# Side-chain swaps in a minibinder against YigI

The target is the bacterial medium/long-chain acyl-CoA thioesterase YigI.

Target sequence: MAMDLKALAQQVAQAQPFTQHLGAELLSAKPGEGAFALEVRPEFYQHLGMVHGGVITALLDNALTFAGGTVLGAEVLTVEFKVNFLRPAKG

Starting binder sequence: GRTRREPLLYAEAVIESGRRGESRPVIFLLELERKPGRPVDIIATAEAARDDREARRILARFIARELSQ

The two are predicted to dock like this:
Amino acid sequence: MAMDLKALAQQVAQAQPFTQHLGAELLSAKPGEGAFALEVRPEFYQHLGMVHGGVITALLDNALTFAGGTVLGAEVLTVEFKVNFLRPAKG
Amino acid sequence: GRTRREPLLYAEAVIESGRRGESRPVIFLLELERKPGRPVDIIATAEAARDDREARRILARFIARELSQ
Repeated sequence: MAMDLKALAQQVAQAQPFTQHLGAELLSAKPGEGAFALEVRPEFYQHLGMVHGGVITALLDNALTFAGGTVLGAEVLTVEFKVNFLRPAKG
Repeated sequence: GRTRREPLLYAEAVIESGRRGESRPVIFLLELERKPGRPVDIIATAEAARDDREARRILARFIARELSQ
């Protein structure tokens, strides 16, 4: 039987120093799907009290990489990225 | 209070395999999760589609989930 995809994805995430520094945790991994979560620490807020865009982007990149990697392989590149904010990320 | 999830943003990306390879749309949903007496969590969920038609269906599903609140 093939290794549990979530377990493999967890090993990859644990080997990523930046992901571990952020405290980002893998929630799920299925073919074509990935989900990550993190707790917003006080230092993640920018000077106006919103979550820093860099933190948001890093979390999205983790989810993207895992979702894409499960169907296209580990060497994936983001070619285009478009974000639509609905509301401020206030804590 | 109660634990609450609220959509924060939707995003669309195109990923590509290798130098010149197959590409796929990926749809994202980012949500805030508020728990009483706890710091806020941010949750990012991504789904890769086989093509643009599937990507639009995934996006519609995410939007419908938001509207059902």

Every structure and effect described here comes from a model's prediction of the interface, not from measurement.

## The third strand and its approach

The first step makes two swaps in the starting binder, V40W and A44F, and predicted affinity decreases. Binder V40 and A44 originally form backbone hydrogen bonds with target V40 and F36, and the A44 methyl meets target L59 and L60. The variant cannot be placed reliably. Aromatic rings may be too bulky here, though neither swap is tested alone. The starting design remains the parent, the best design so far, on which each step builds.

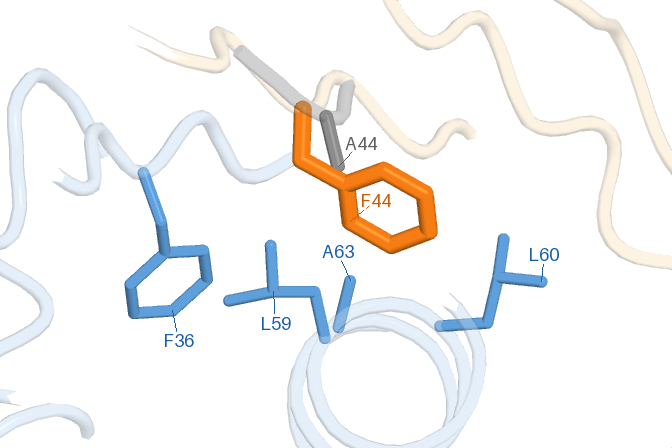
Binder swap A44F near target F36, L59, L60 and A63, with the old side chain gray, the new one orange and target residues blue. These views use one predicted model apiece and draw its polar contacts as dashes; only those that persist from model to model count as bonds in the text.

With P39L and I43E together, predicted binding is weaker. In the parent, loop residue P39 rests against target E39, while I43 grazes target L27, F36, A37 and L59. The model finds no convincing arrangement for the variant, so a looser loop or a charge beside nonpolar residues are only possible explanations.

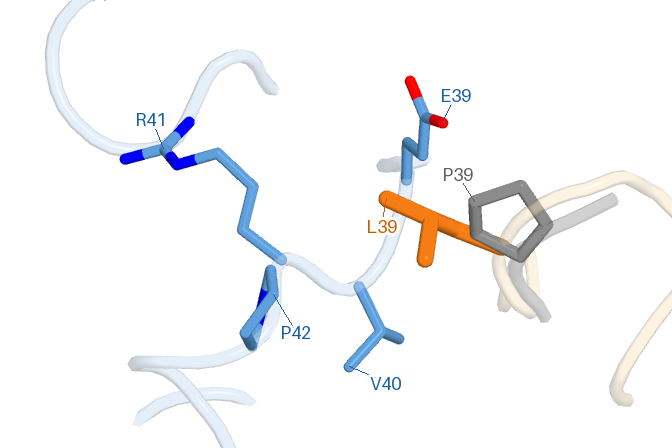
Binder swap P39L beside target E39, V40, R41 and P42.

I43F alone leaves predicted affinity about the same. The ring makes fuller contact with target L27 and A37 than isoleucine does, but to no evident benefit. Like every neutral swap, it is not carried forward.

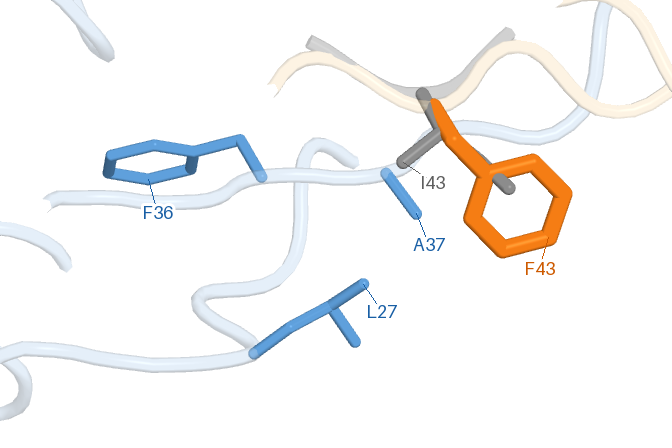
Binder swap I43F with target L27, F36 and A37.

Pairing E47Q in the third strand with E66D in the helix is computed to be neutral. Glutamine replaces a like-charge approach to target E33 with a hydrogen bond. Meanwhile, the shorter D66 loses target L86, and binder L30 loses target I56. The gain and losses may cancel, or each may matter little.

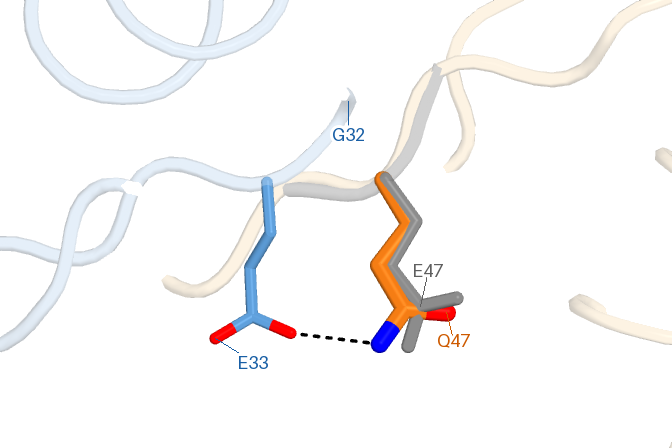
Binder swap E47Q next to target G32 and E33.

## Side chains across the sheet

Trimming the second strand with L32A and R34A has little effect on predicted binding. L32 leans on target A89 and R34 hydrogen-bonds to the backbone of target K90, whereas neither alanine holds a steady contact. These interactions therefore appear dispensable.

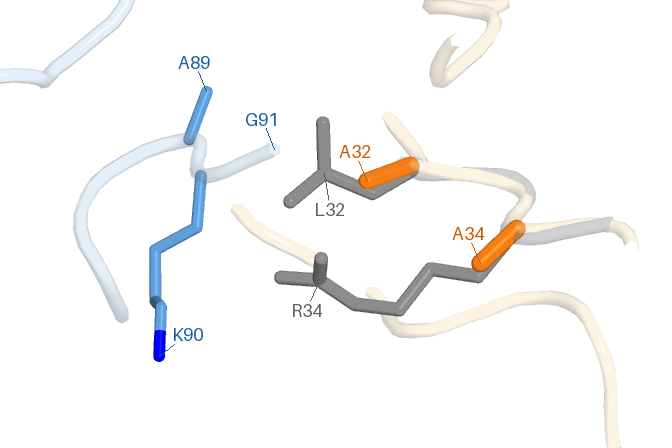
Binder swaps L32A and R34A near target A89, K90 and G91.

After V26M, also in the second strand, predicted affinity is essentially unchanged. Methionine keeps valine's contact with target L64 and reaches A67 on the same helix, while binder R19 gains a salt bridge to target E75. There seems to be room for a longer side chain, but no need for one.

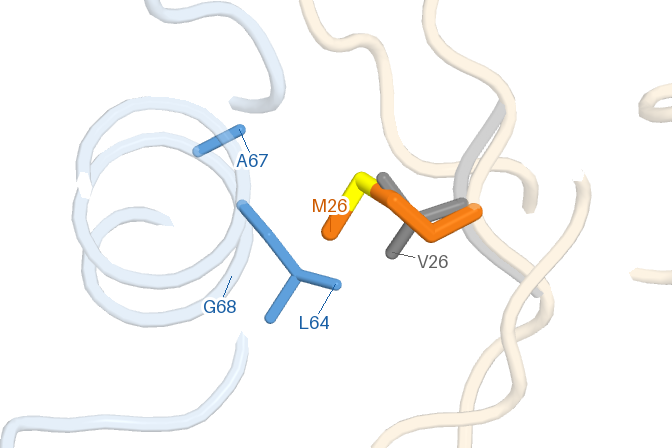
Binder swap V26M against target L64, A67 and G68.

The next step combines V14L with E47Q, and predicted binding holds level. First-strand residue 14 retains its backbone bonds to target V79 and E80, although leucine no longer nestles against E80. Q47 only brushes target G32 and E33 this time, and binder R19 again pairs with target E75. Removing the negative charge at position 47 has not helped in either pairing.

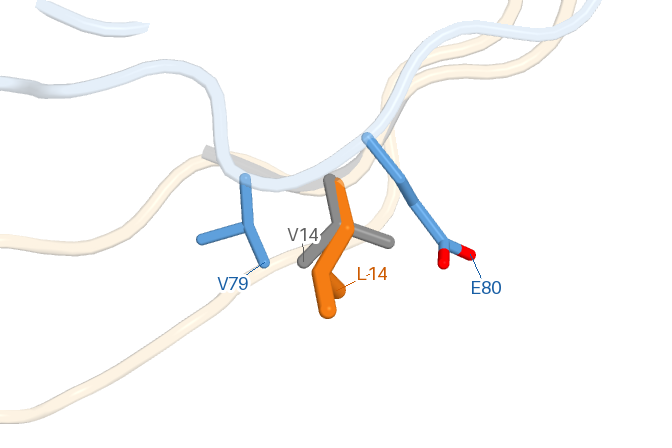
Binder swap V14L alongside target V79 and E80.

E22L with D41E is computed to make little difference. Leucine largely gives up the contact E22 has with target L72. The longer E41 lies against target L38 and E39 but, like aspartate, still puts a negative charge near that glutamate.

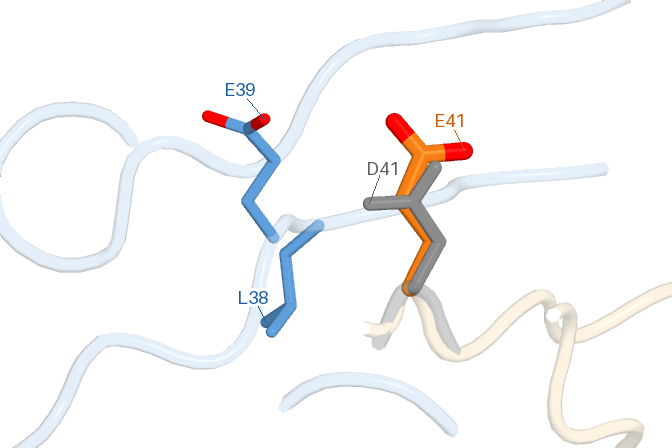
Binder swap D41E beside target L38 and E39.

For P7Y, in the first strand, predicted affinity stays near the parent's. Both residues hydrogen-bond to target R87 through their backbone, which may explain the tolerance. New contacts elsewhere, including a salt bridge from binder E66 to target R87, bring no net gain.

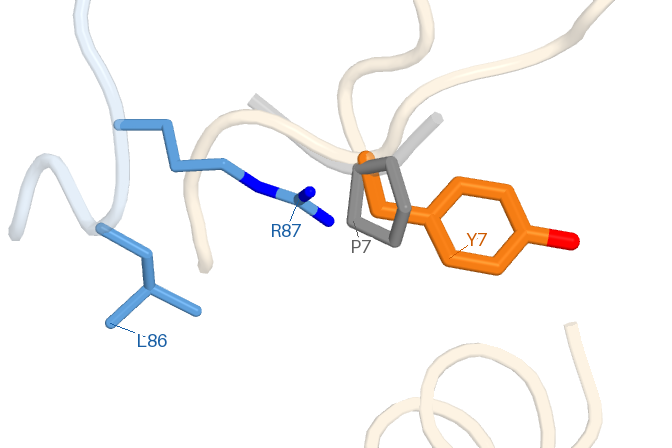
Binder swap P7Y near target L86 and R87.

Shortening an acidic side chain with E12D leaves predicted binding as it was. Either residue pairs with target K82 backbone to backbone, an interaction that need not depend on side-chain length.

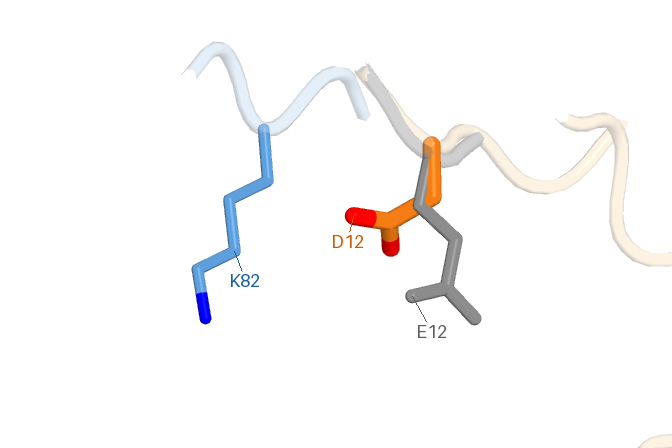
Binder swap E12D opposite target K82.

## The pocket around binder position 42

When I42L and E66V are made together, predicted affinity increases. Residue 42 keeps its backbone bond to target L38 and its contact with target V40, but trades target V51 and L59 for packing against L38. V66 meets target L86 as glutamate did, now with a wholly nonpolar side chain. Binder R19 also gains a salt bridge to target E75, and binder R20 a hydrogen bond to the backbone of target L72. A better hydrophobic fit is plausible, but neither swap can be credited alone. This variant becomes the parent.

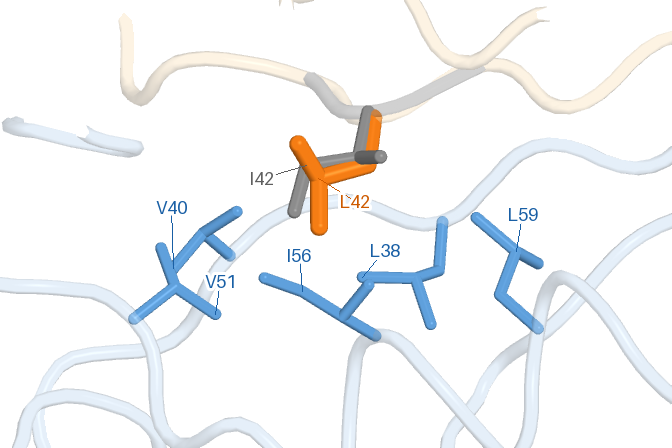
Binder swap I42L among target L38, V40, V51, I56 and L59.

On this parent, L9A with L42F is computed to be neutral. Alanine retains target F85 but loses L60 and V83. Phenylalanine keeps the backbone bond and reaches target V51, I56 and A89 as well as V40. The pocket accepts a ring in this setting, perhaps because added bulk offsets the smaller residue 9.

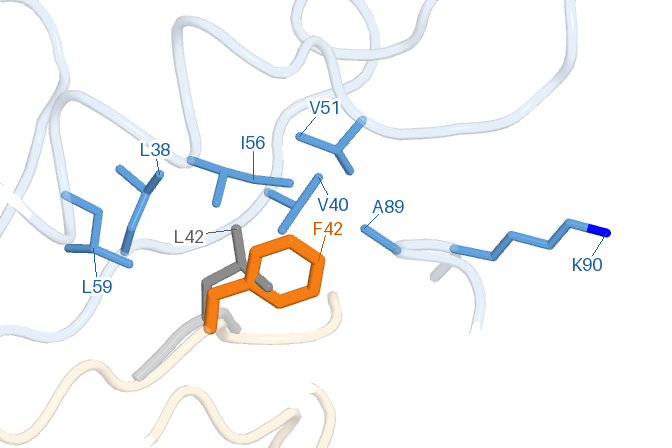
Binder swap L42F among target L38, V40, V51, I56, L59, A89 and K90.

## The end of the first strand and nearby loop

With E16P, predicted affinity is lower. Proline still touches target V79, but the backbone bond from E16 to target L77 disappears, as do those from binder V14 to target V79 and E80. Proline has no amide hydrogen to donate and restricts backbone shape, so it probably disrupts this stretch of strand pairing.

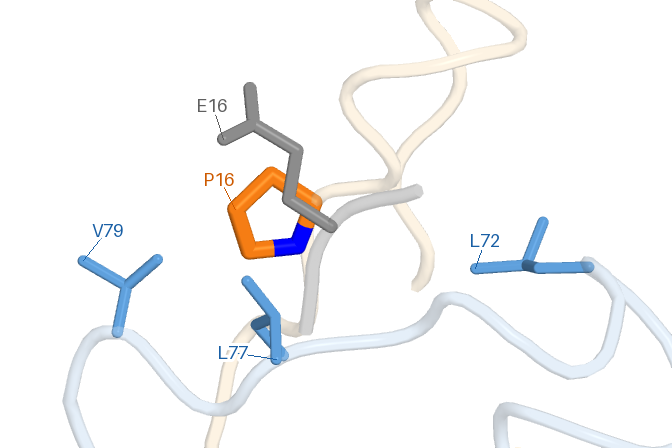
Binder swap E16P near target L72, L77 and V79.

At the same position, E16T leaves predicted affinity roughly unchanged. Threonine, which suits strands, preserves the bond to target L77 and touches both L77 and V79, though binder G18 loses its bond to target E75. Set beside proline, this suggests that backbone pairing matters more here than glutamate's charge.

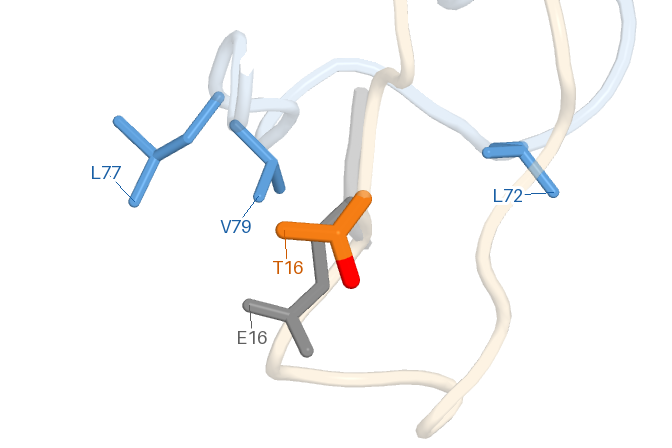
Binder swap E16T near target L72, L77 and V79.

The swap E22A makes no appreciable difference to predicted binding. Alanine scarcely reaches target L72, on which glutamate rests. As in the step containing E22L, that contact looks expendable.

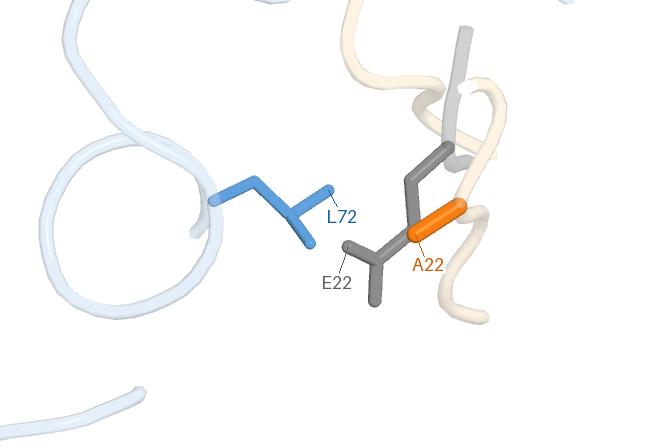
Binder swap E22A beside target L72.

## The edges and face of the sheet

Combining G18P with D41R is computed to be favorable. In the loop, proline exchanges glycine's backbone bond to target E75 for contact with target L77. Arginine lies along target L38 and E39, removing the like-charge pairing that both aspartate and glutamate have there. Binder S17 and L42 also pick up target L72 and L59, respectively. Charge relief, a stiffer loop or both could be responsible, and both swaps pass into the parent.

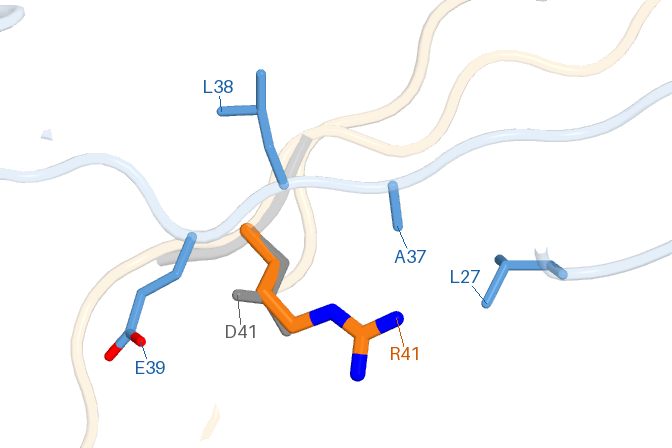
Binder swap D41R with target L27, A37, L38 and E39.

Next comes F28A in the second strand, and predicted binding is stronger. Phenylalanine contacts target L60, L64 and F81, while alanine keeps only L64. However, binder A11 now reaches target L60, and binder A46 reaches target L64. Removing the ring may let the sheet settle closer to the target helix, even though binder L8 loses backbone bonds to target L86 and R87, and binder L9 loses target L60. The swap is carried forward.

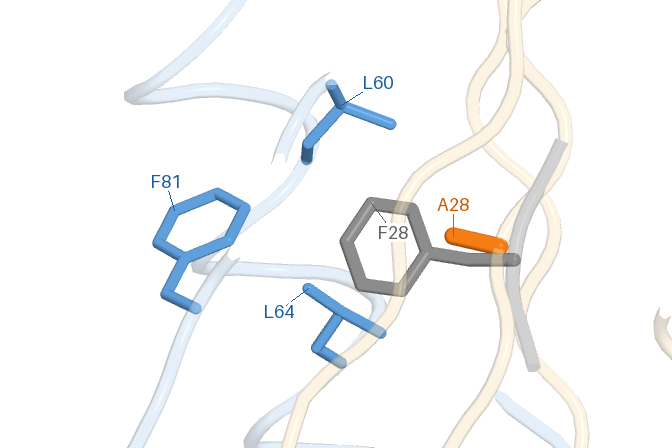
Binder swap F28A facing target L60, L64 and F81.

With V14Y, predicted affinity is similar to the new parent's. Tyrosine keeps the backbone bonds to target V79 and E80, but rests only against E80 where valine rests against both. As with leucine, intact strand pairing seems to be enough.

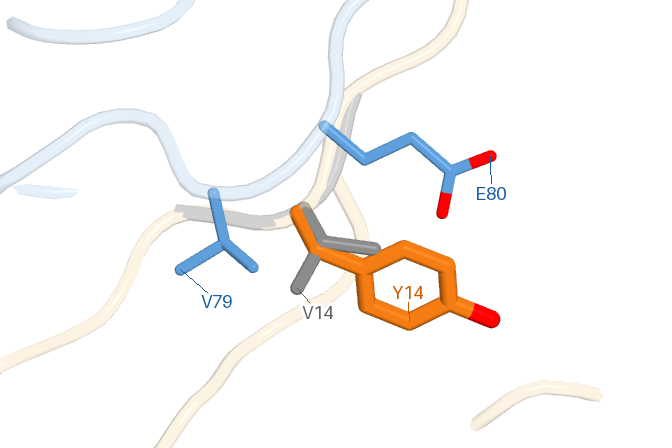
Binder swap V14Y alongside target V79 and E80.

Making L8F and A44G together is computed to be unfavorable. F8 adds target I56 and R87 to leucine's contact with A89 and restores a backbone bond to target L86. G44 still pairs with target F36 but lacks the methyl that meets target L59 and L60. Lost packing and glycine's flexibility could explain the result, though a cost from F8 cannot be excluded. The parent stays.

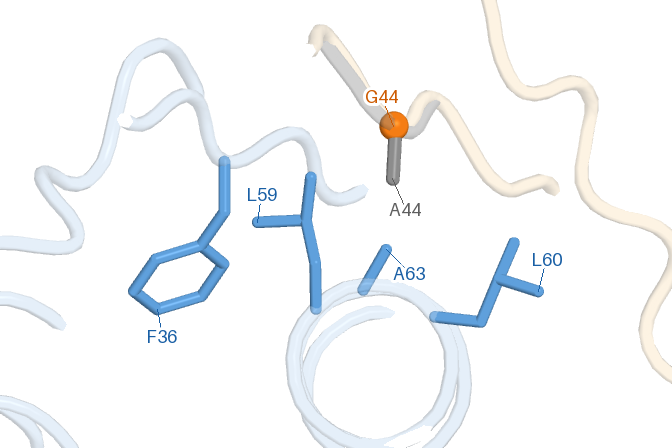
Binder swap A44G near target F36, L59, L60 and A63.

## The interface as a whole

The best design carries G18P, F28A, D41R, I42L and E66V, and its predicted binding is far stronger than that of the start.

Final binder sequence: GRTRREPLLYAEAVIESPRRGESRPVIALLELERKPGRPVRLIATAEAARDDREARRILARFIARVLSQ

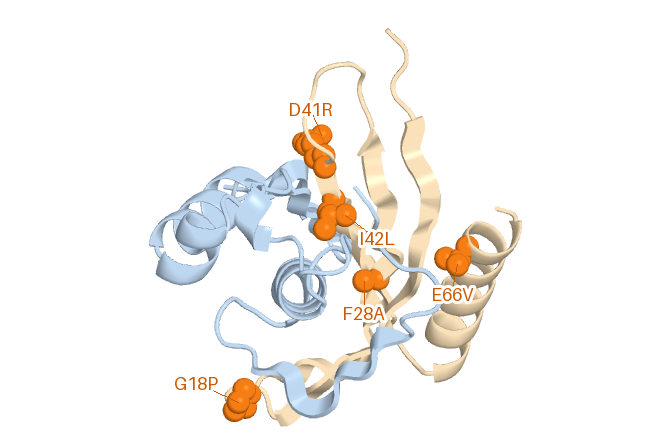
The final complex, with the target pale blue, the binder pale orange and side chains that differ from the start as orange spheres.

The predictions favor a binder that pairs with target strands along both edges of its sheet. Binder Y10, E12, V14 and E16 follow the target from N84 to L77, while binder V40, L42, A44, A46 and A48 follow it from V40 to G32. Positions 12, 14 and 16 tolerate other side chains when the backbone bonds survive, so proline is best avoided at 16.

Facing the target helix around L59, L60 and L64, the predictions favor small nonpolar side chains. The evidence is clearest for alanine at binder position 28. Alanine also looks safest at 44, although phenylalanine and glycine are each tried only with a second swap.

Paired swaps likewise support leucine at binder position 42, valine at 66, proline at loop position 18 and arginine at 41, near target E39. They argue for retaining binder P39 and V40 and avoiding an acid at 43. Extra contacts from larger residues at 26 or 43 bring no predicted gain, so preserved strand pairing and a close fit appear to matter more than added bulk.